The target is the transcriptional regulator MraZ from an Actinomycetes bacterium.

Target sequence: MTLFVGNYRHSIDEKGRLVLPSRFRTPFEGAGYIAPYEMNVVGIWTVENFERDYEKRFARLHESVEYDERFRNTNFHTYQIEIDKQGRFLLNPQLREMFGLDGEVVFAGNGDHIEVWTPDAYASSIEANVSIFAKTIA

Starting minibinder sequence: MKKASKLSPEEMYEFLKRFAASFGLTVEEFLEVMDAIAKAIDTGDASPVEEKFDENELAFLFMFMNLMDYYAQEAAEERRRRRGKGGRRR

Predicted structure:
Amino acid sequence: MTLFVGNYRHSIDEKGRLVLPSRFRTPFEGAGYIAPYEMNVVGIWTVENFERDYEKRFARLHESVEYDERFRNTNFHTYQIEIDKQGRFLLNPQLREMFGLDGEVVFAGNGDHIEVWTPDAYASSIEANVSIFAKTIA
Amino acid sequence: MKKASKLSPEEMYEFLKRFAASFGLTVEEFLEVMDAIAKAIDTGDASPVEEKFDENELAFLFMFMNLMDYYAQEAAEERRRRRGKGGRRR
């Protein structure tokens, strides 16, 4: 299983494509999965990491109605992506519209997946994380 | 753009000590954890890290690492802007 850490800025081109940061490309080997992750972010997984994550999520099915609804919603909006040799892939228009991804984005590694953020949302997430750390270590 | 003041080595050590203590670790043990995560990234095998920490602990560690990376990039961008404006030795 591959881990992802670090943040990188890129822009969506006029054809709706993004370039995966070069540090993140090799584990994908030309393919991956993209889906909603949390309320405000899009996630990108390698095929291997997605299958591991899917198995974990599937094992929790029927723990609650809320969990089952989130499971179905995520699956309904999950897409396989093709990543070319330059790291380009098409950002699905539904996900782009749903999450307000336009112009510049931030790719942020977060363990077994990569997240795609607007720059403003990422900065806000960082500020919230500082508050969490301050409370935790106080 | 925000610019954090530099922490003295003593202030940085105290911060790391408190953060490591939230995991029940010494600073040395925490640095070993960071090294293990770096090795997992390099090798593509997260098993040693996954065996040591539960899902919530890992999420918190990754959040910390992204926070540090974000501010390191901000600091590096600041140095490049200052170098680009006046250049060194100007």

All structures and outcomes described here are computed predictions rather than measurements.

Judged against the starting design, M63T confers no appreciable change in predicted binding. The binder cannot be placed reliably on the target with either residue at this helix 4 position, and the starting sequence remains the working design.

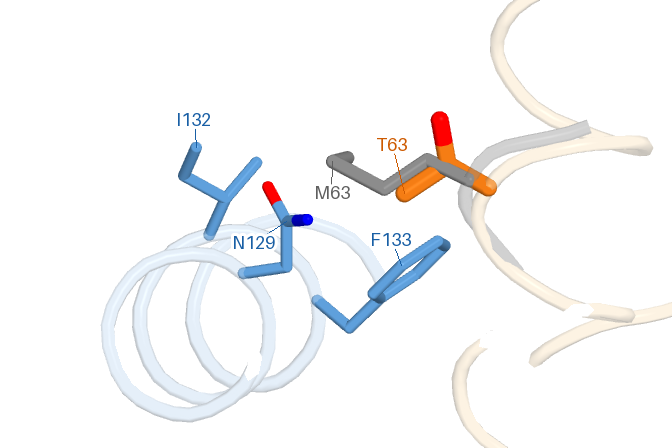
M63T with target Asn129, Ile132 and Phe133, showing the old side chain in gray, the new one in orange and target residues in blue. The close-ups each come from a single predicted structure, whose polar contacts are dashed; the description keeps to bonds found in a majority of the models.

I41V/F62I/L67V appears to improve predicted binding greatly and becomes the working design. The binder now adopts a defined pose: Val41 in helix 2 rests on target Leu3 and Val5, while in helix 4 Ile62 meets target Val5 and Asn110, and Val67 meets target Ile126 and Phe133. Each side chain is smaller but still hydrophobic, which may let the helices seat more closely, although no single edit can be credited.

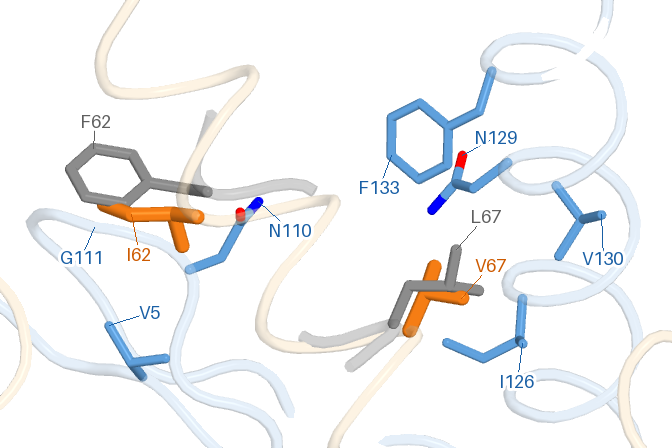
F62I and L67V with target Val5, Asn110, Ile126 and Phe133.

Of the working design and its F15L variant, the better predicted binder is the variant, which is carried forward. In helix 1, Phe15 lies against target Ile137, whereas Leu15 only grazes it and target Phe133. Binder Met1 and Lys2 gain contacts with target Pro119 and Asp120, respectively, while helix 4 loses some packing. The benefit may therefore come from a shift in seating.

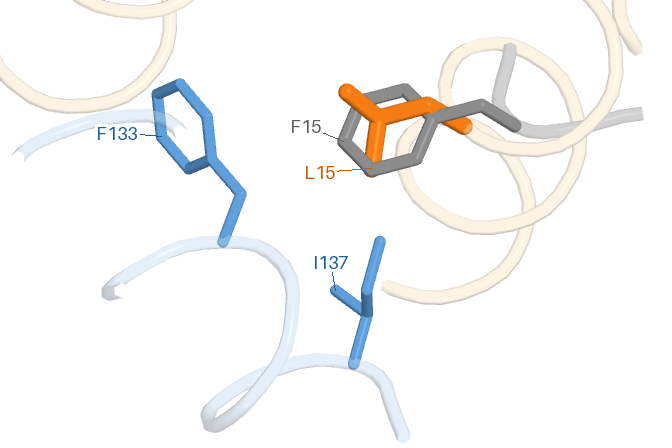
F15L with target Phe133 and Ile137.

Relative to the working design, D69E/Q73R confers diminished predicted binding and is dropped. Binder Asp69 and Gln73, both in helix 4, each hydrogen-bond to the backbone and side chain of target Asn7. Glu69 loses the side-chain bond and touches target Gly6. Arg73 keeps its bonds but brings a positive charge near target Arg9, a plausible source of repulsion.

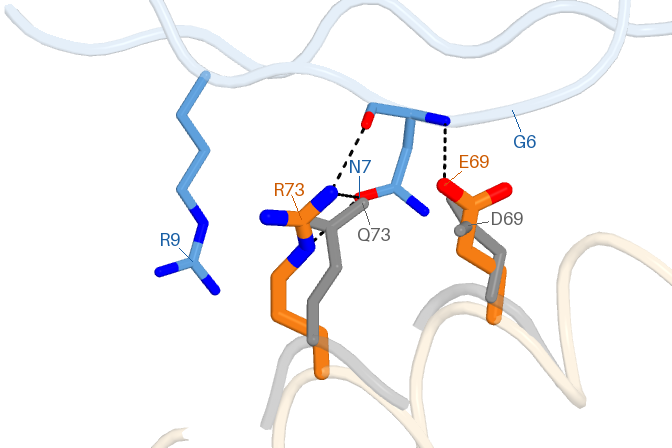
D69E and Q73R with target Gly6, Asn7 and Arg9.

M1S/F60A/Q73A appears to have little effect on predicted binding and is not kept. At the binder's N terminus, Ser1 gives up packing against target Pro119. In helix 4, Ala60 retains little of the phenylalanine's contact with target Phe133 and Thr136, and Ala73 loses the bonds to target Asn7. These interactions seem dispensable here, unless opposing effects cancel.

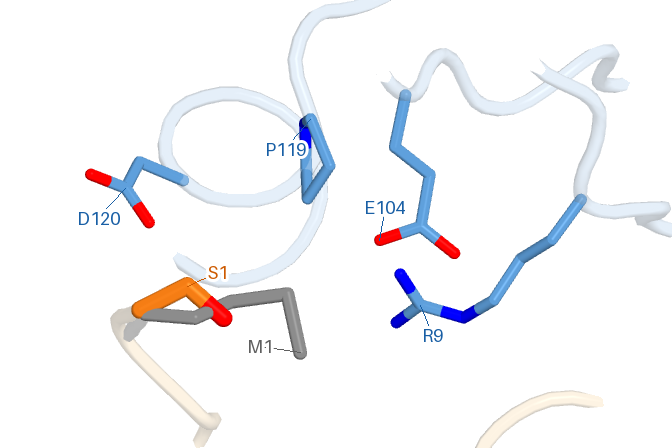
M1S with target Pro119 and Asp120.

Between the working design and the Y71K variant, the better predicted binder is the working design, which stands. Tyr71 in helix 4 covers target Ile126 and Val130, which Lys71 scarcely reaches, and contacts at the binder's N terminus also disappear. An aromatic ring probably suits this nonpolar patch better than a flexible, charged chain.

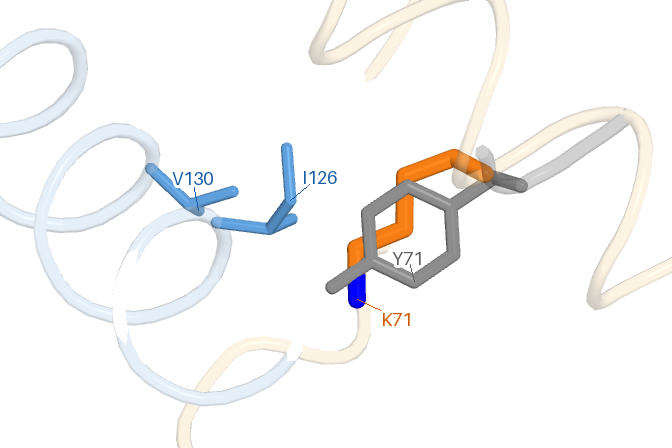
Y71K with target Ile126 and Val130.

Judged against the working design, Q73R alone confers diminished predicted binding and is discarded. Arg73 keeps the glutamine's hydrogen bond to the backbone of target Asn7, loses the side-chain bond and again approaches target Arg9. Because alanine is tolerated here in an earlier step, charge or bulk is a likelier cause than the missing bond.

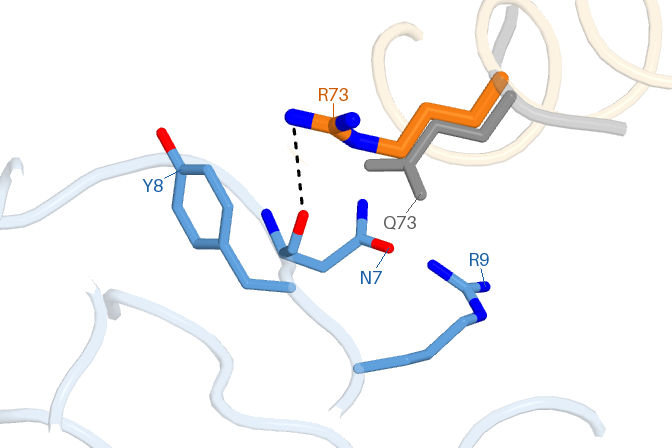
Q73R with target Asn7, Tyr8 and Arg9.

Q73F/E74D appears to impair predicted binding and is not retained. Phe73 forfeits the hydrogen bonds to target Asn7 without finding stable packing, and the shorter Asp74 loses a marginal contact with target Arg9. An unburied ring or weaker charge attraction could be responsible, but this step does not separate them.

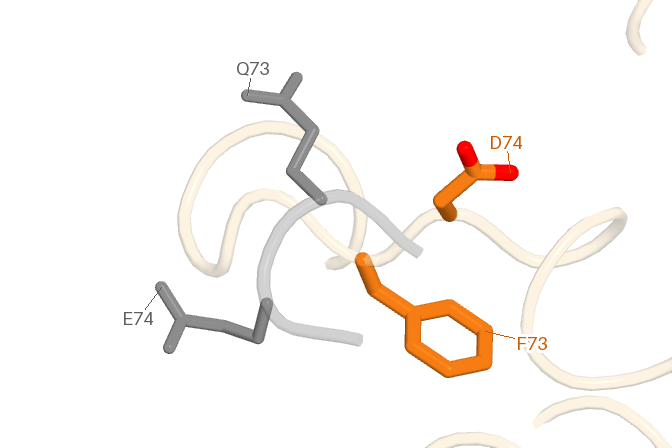
Q73F and E74D, with the old binder overlaid on the new pose and no target residue near enough to draw.

Of the working design and the E50F/I62T/V67F variant, the better predicted binder by far is the working design, which is kept. Phe50 in helix 3 increases contact with target Met1, and Phe67 reaches target Val130 as well as Phe133. However, the more polar Thr62 holds target Val5 but loses Asn110, and the binder's N terminus releases target Pro119 and Asp120. Polarity at position 62 or the added bulk may disturb the fit.

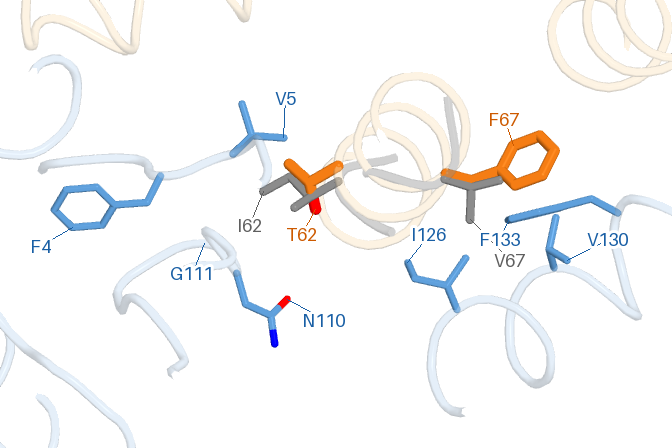
I62T and V67F with target Val5, Asn110, Val130 and Phe133.

Compared with the working design, A38N/D69E confers improved predicted binding and is adopted. In helix 2, Ala38 only brushes target Arg23, whereas Asn38 hydrogen-bonds to it, and binder Val41 now contacts it too. Glu69 trades its predecessor's bonds to target Asn7 for contact with target Gly6. Engaging the arginine with an amide acceptor is a plausible benefit, though neither edit is tested alone.

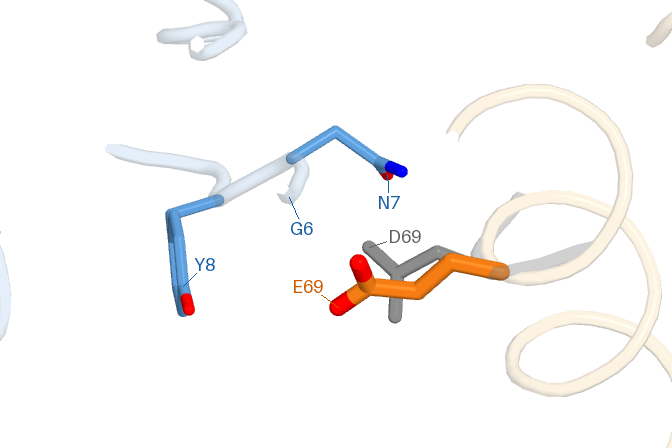
D69E with target Gly6, Asn7 and Tyr8.

M63T, applied to this working design, appears to leave predicted binding essentially unchanged and is not kept. Methionine and threonine both lie against target Asn129 and Phe133, suggesting that the shorter side chain is sufficient there.

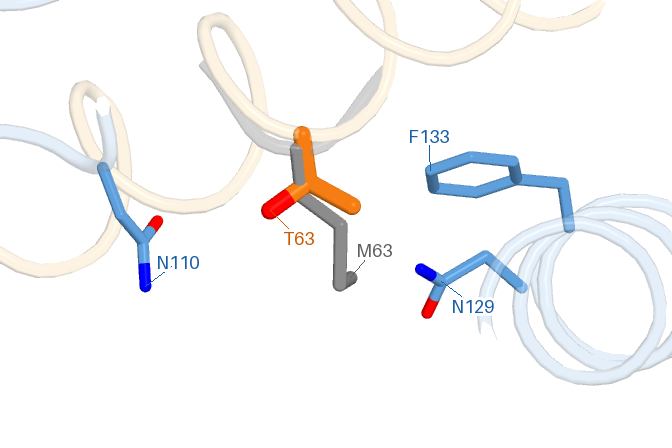
M63T with target Asn110, Asn129 and Phe133.

Between the working design and the L15I/V41R/E69R variant, the working design is predicted to bind far better and stays. Val41 nestles among target Leu3, Phe4, Val5 and Arg23. Arg41 bonds to the backbone of target Val5 and reaches Phe24, but abandons Leu3 and Phe4 and puts positive charge beside Arg23. Ile15 loses the leucine's packing against target Phe133, while Arg69 adds contacts with target Asn7 and Tyr8. The mismatch at position 41 is a likely contributor, although it is not isolated.

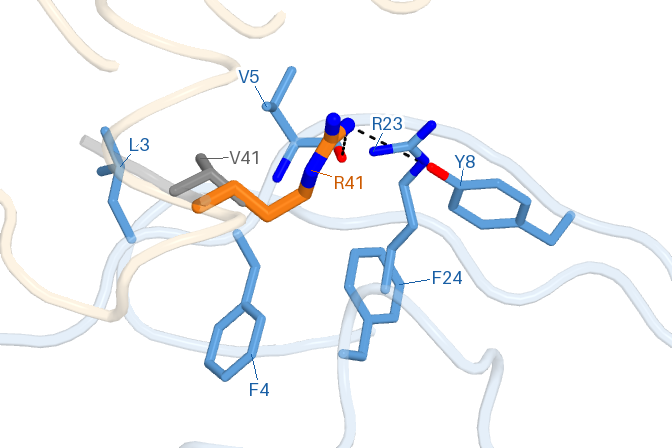
V41R with target Leu3, Phe4, Val5, Arg23 and Phe24.

Judged against the working design, S5K/R18K/A59K confers improved predicted binding and is carried forward. Lys5, in the N-terminal loop, keeps a backbone hydrogen bond to target Glu127 but loses the serine's side-chain bond. Lys18 in helix 1 loses a bond to target Ala134 and most contact with Ile137. Lys59 in helix 4 skims target Asn110, as alanine does, and also Tyr37 and Asp112. Binder Leu15 and Asn66 gain packing, but the contacts do not clearly explain the improvement.

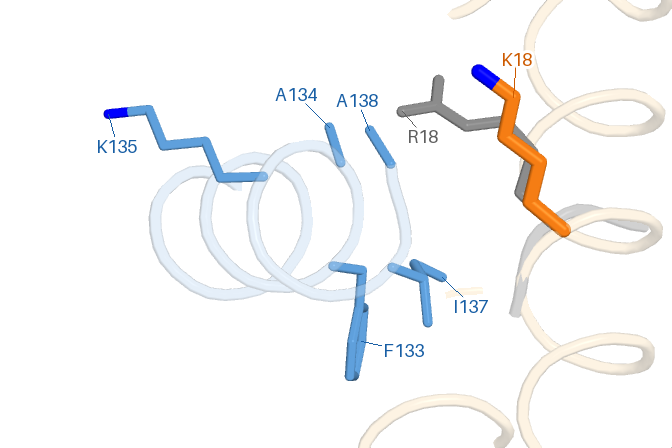
R18K with target Phe133, Ala134 and Ile137.

K59L/F60D/Y71K appears to impair predicted binding and is dropped. Leu59 remains peripheral, Asp60 loses most of the ring's contact with target Phe133, and Lys71 exchanges packing against target Ile126 and Val130 for a salt bridge to Glu127. Binder Lys2 also loses contacts. The salt bridge seems not to repay the lost packing, consistent with the result for Y71K alone.

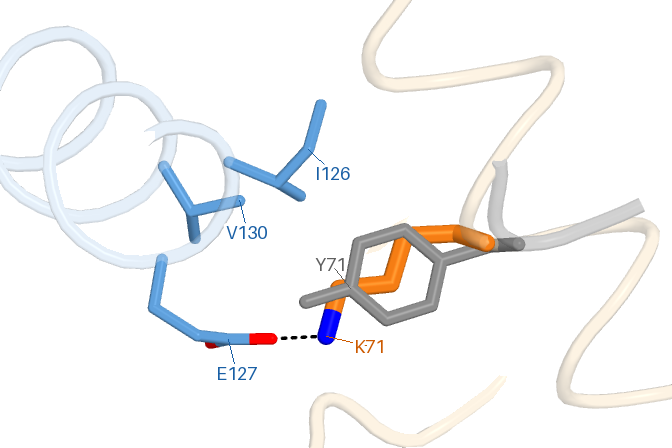
Y71K with target Ile126, Glu127 and Val130.

Of the working design and the A72K variant, neither is the better predicted binder, so Ala72 stays. Neither residue makes lasting contact with the target from this helix 4 position, which probably explains the tolerance.

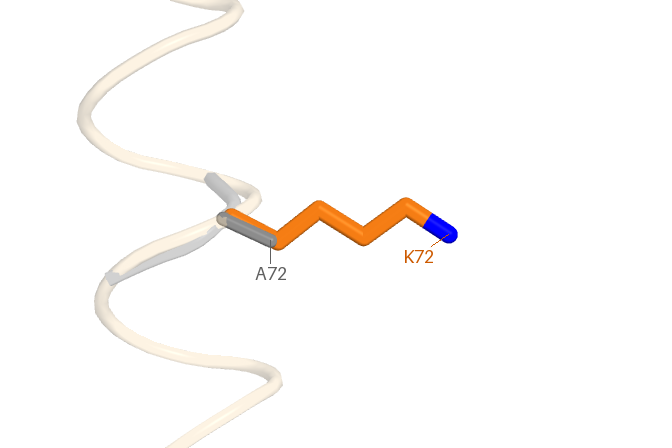
A72K, with no target residue near enough to draw.

Relative to the working design, E50Q/M63T confers no appreciable change in predicted binding and is not adopted. Gln50 rests on target Met1 as Glu50 does, suggesting that the charge is unnecessary, and Thr63 keeps contact with target Phe133 while adding Asn129. New salt bridges from binder Glu74 and Glu77 to target Arg9 bring no evident net gain.

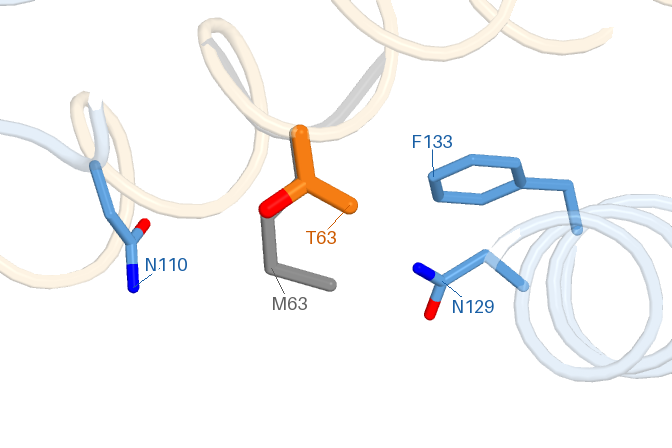
M63T with target Asn110, Asn129 and Phe133.

The best design overall carries S5K/F15L/R18K/A38N/I41V/A59K/F62I/L67V/D69E. It has a confidently modelled interface and is predicted to bind far better than the starting design.

Final sequence: MKKAKKLSPEEMYELLKKFAASFGLTVEEFLEVMDAINKAVDTGDASPVEEKFDENELKFLIMFMNVMEYYAQEAAEERRRRRGKGGRRR

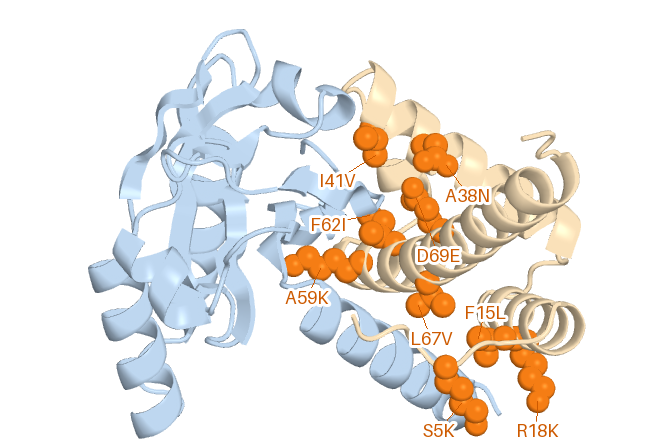
The final complex, with the target in pale blue, the binder in pale orange and side chains that differ from the start as orange spheres.

The predictions favor a binder that covers two largely nonpolar regions of MraZ. Around target Leu3, Phe4 and Val5, they favor compact, branched hydrophobic residues, namely binder Val41 and Ile62. Along the target helix bearing Ile126, Val130 and Phe133, they favor the modestly sized Leu15 and Val67 together with the aromatic Tyr71. Single edits support the choices at positions 15 and 71, while the others rest on combined edits.

Polar contacts border this packing in the favored design: binder Asn38 and Asp42 engage target Arg23, binder Asn66 bonds to the backbone of target Gly6 and Gly109, and the binder's N-terminal loop holds target Asp120 and Glu127. Binder positions 63 and 72 tolerate the substitutions tried. The predictions disfavor arginine at position 73, beside target Arg9, and lysine in place of Tyr71. With less certain attribution, they also disfavor arginine at position 41, beside target Arg23, and a polar residue at 62 combined with bulky rings at 50 and 67.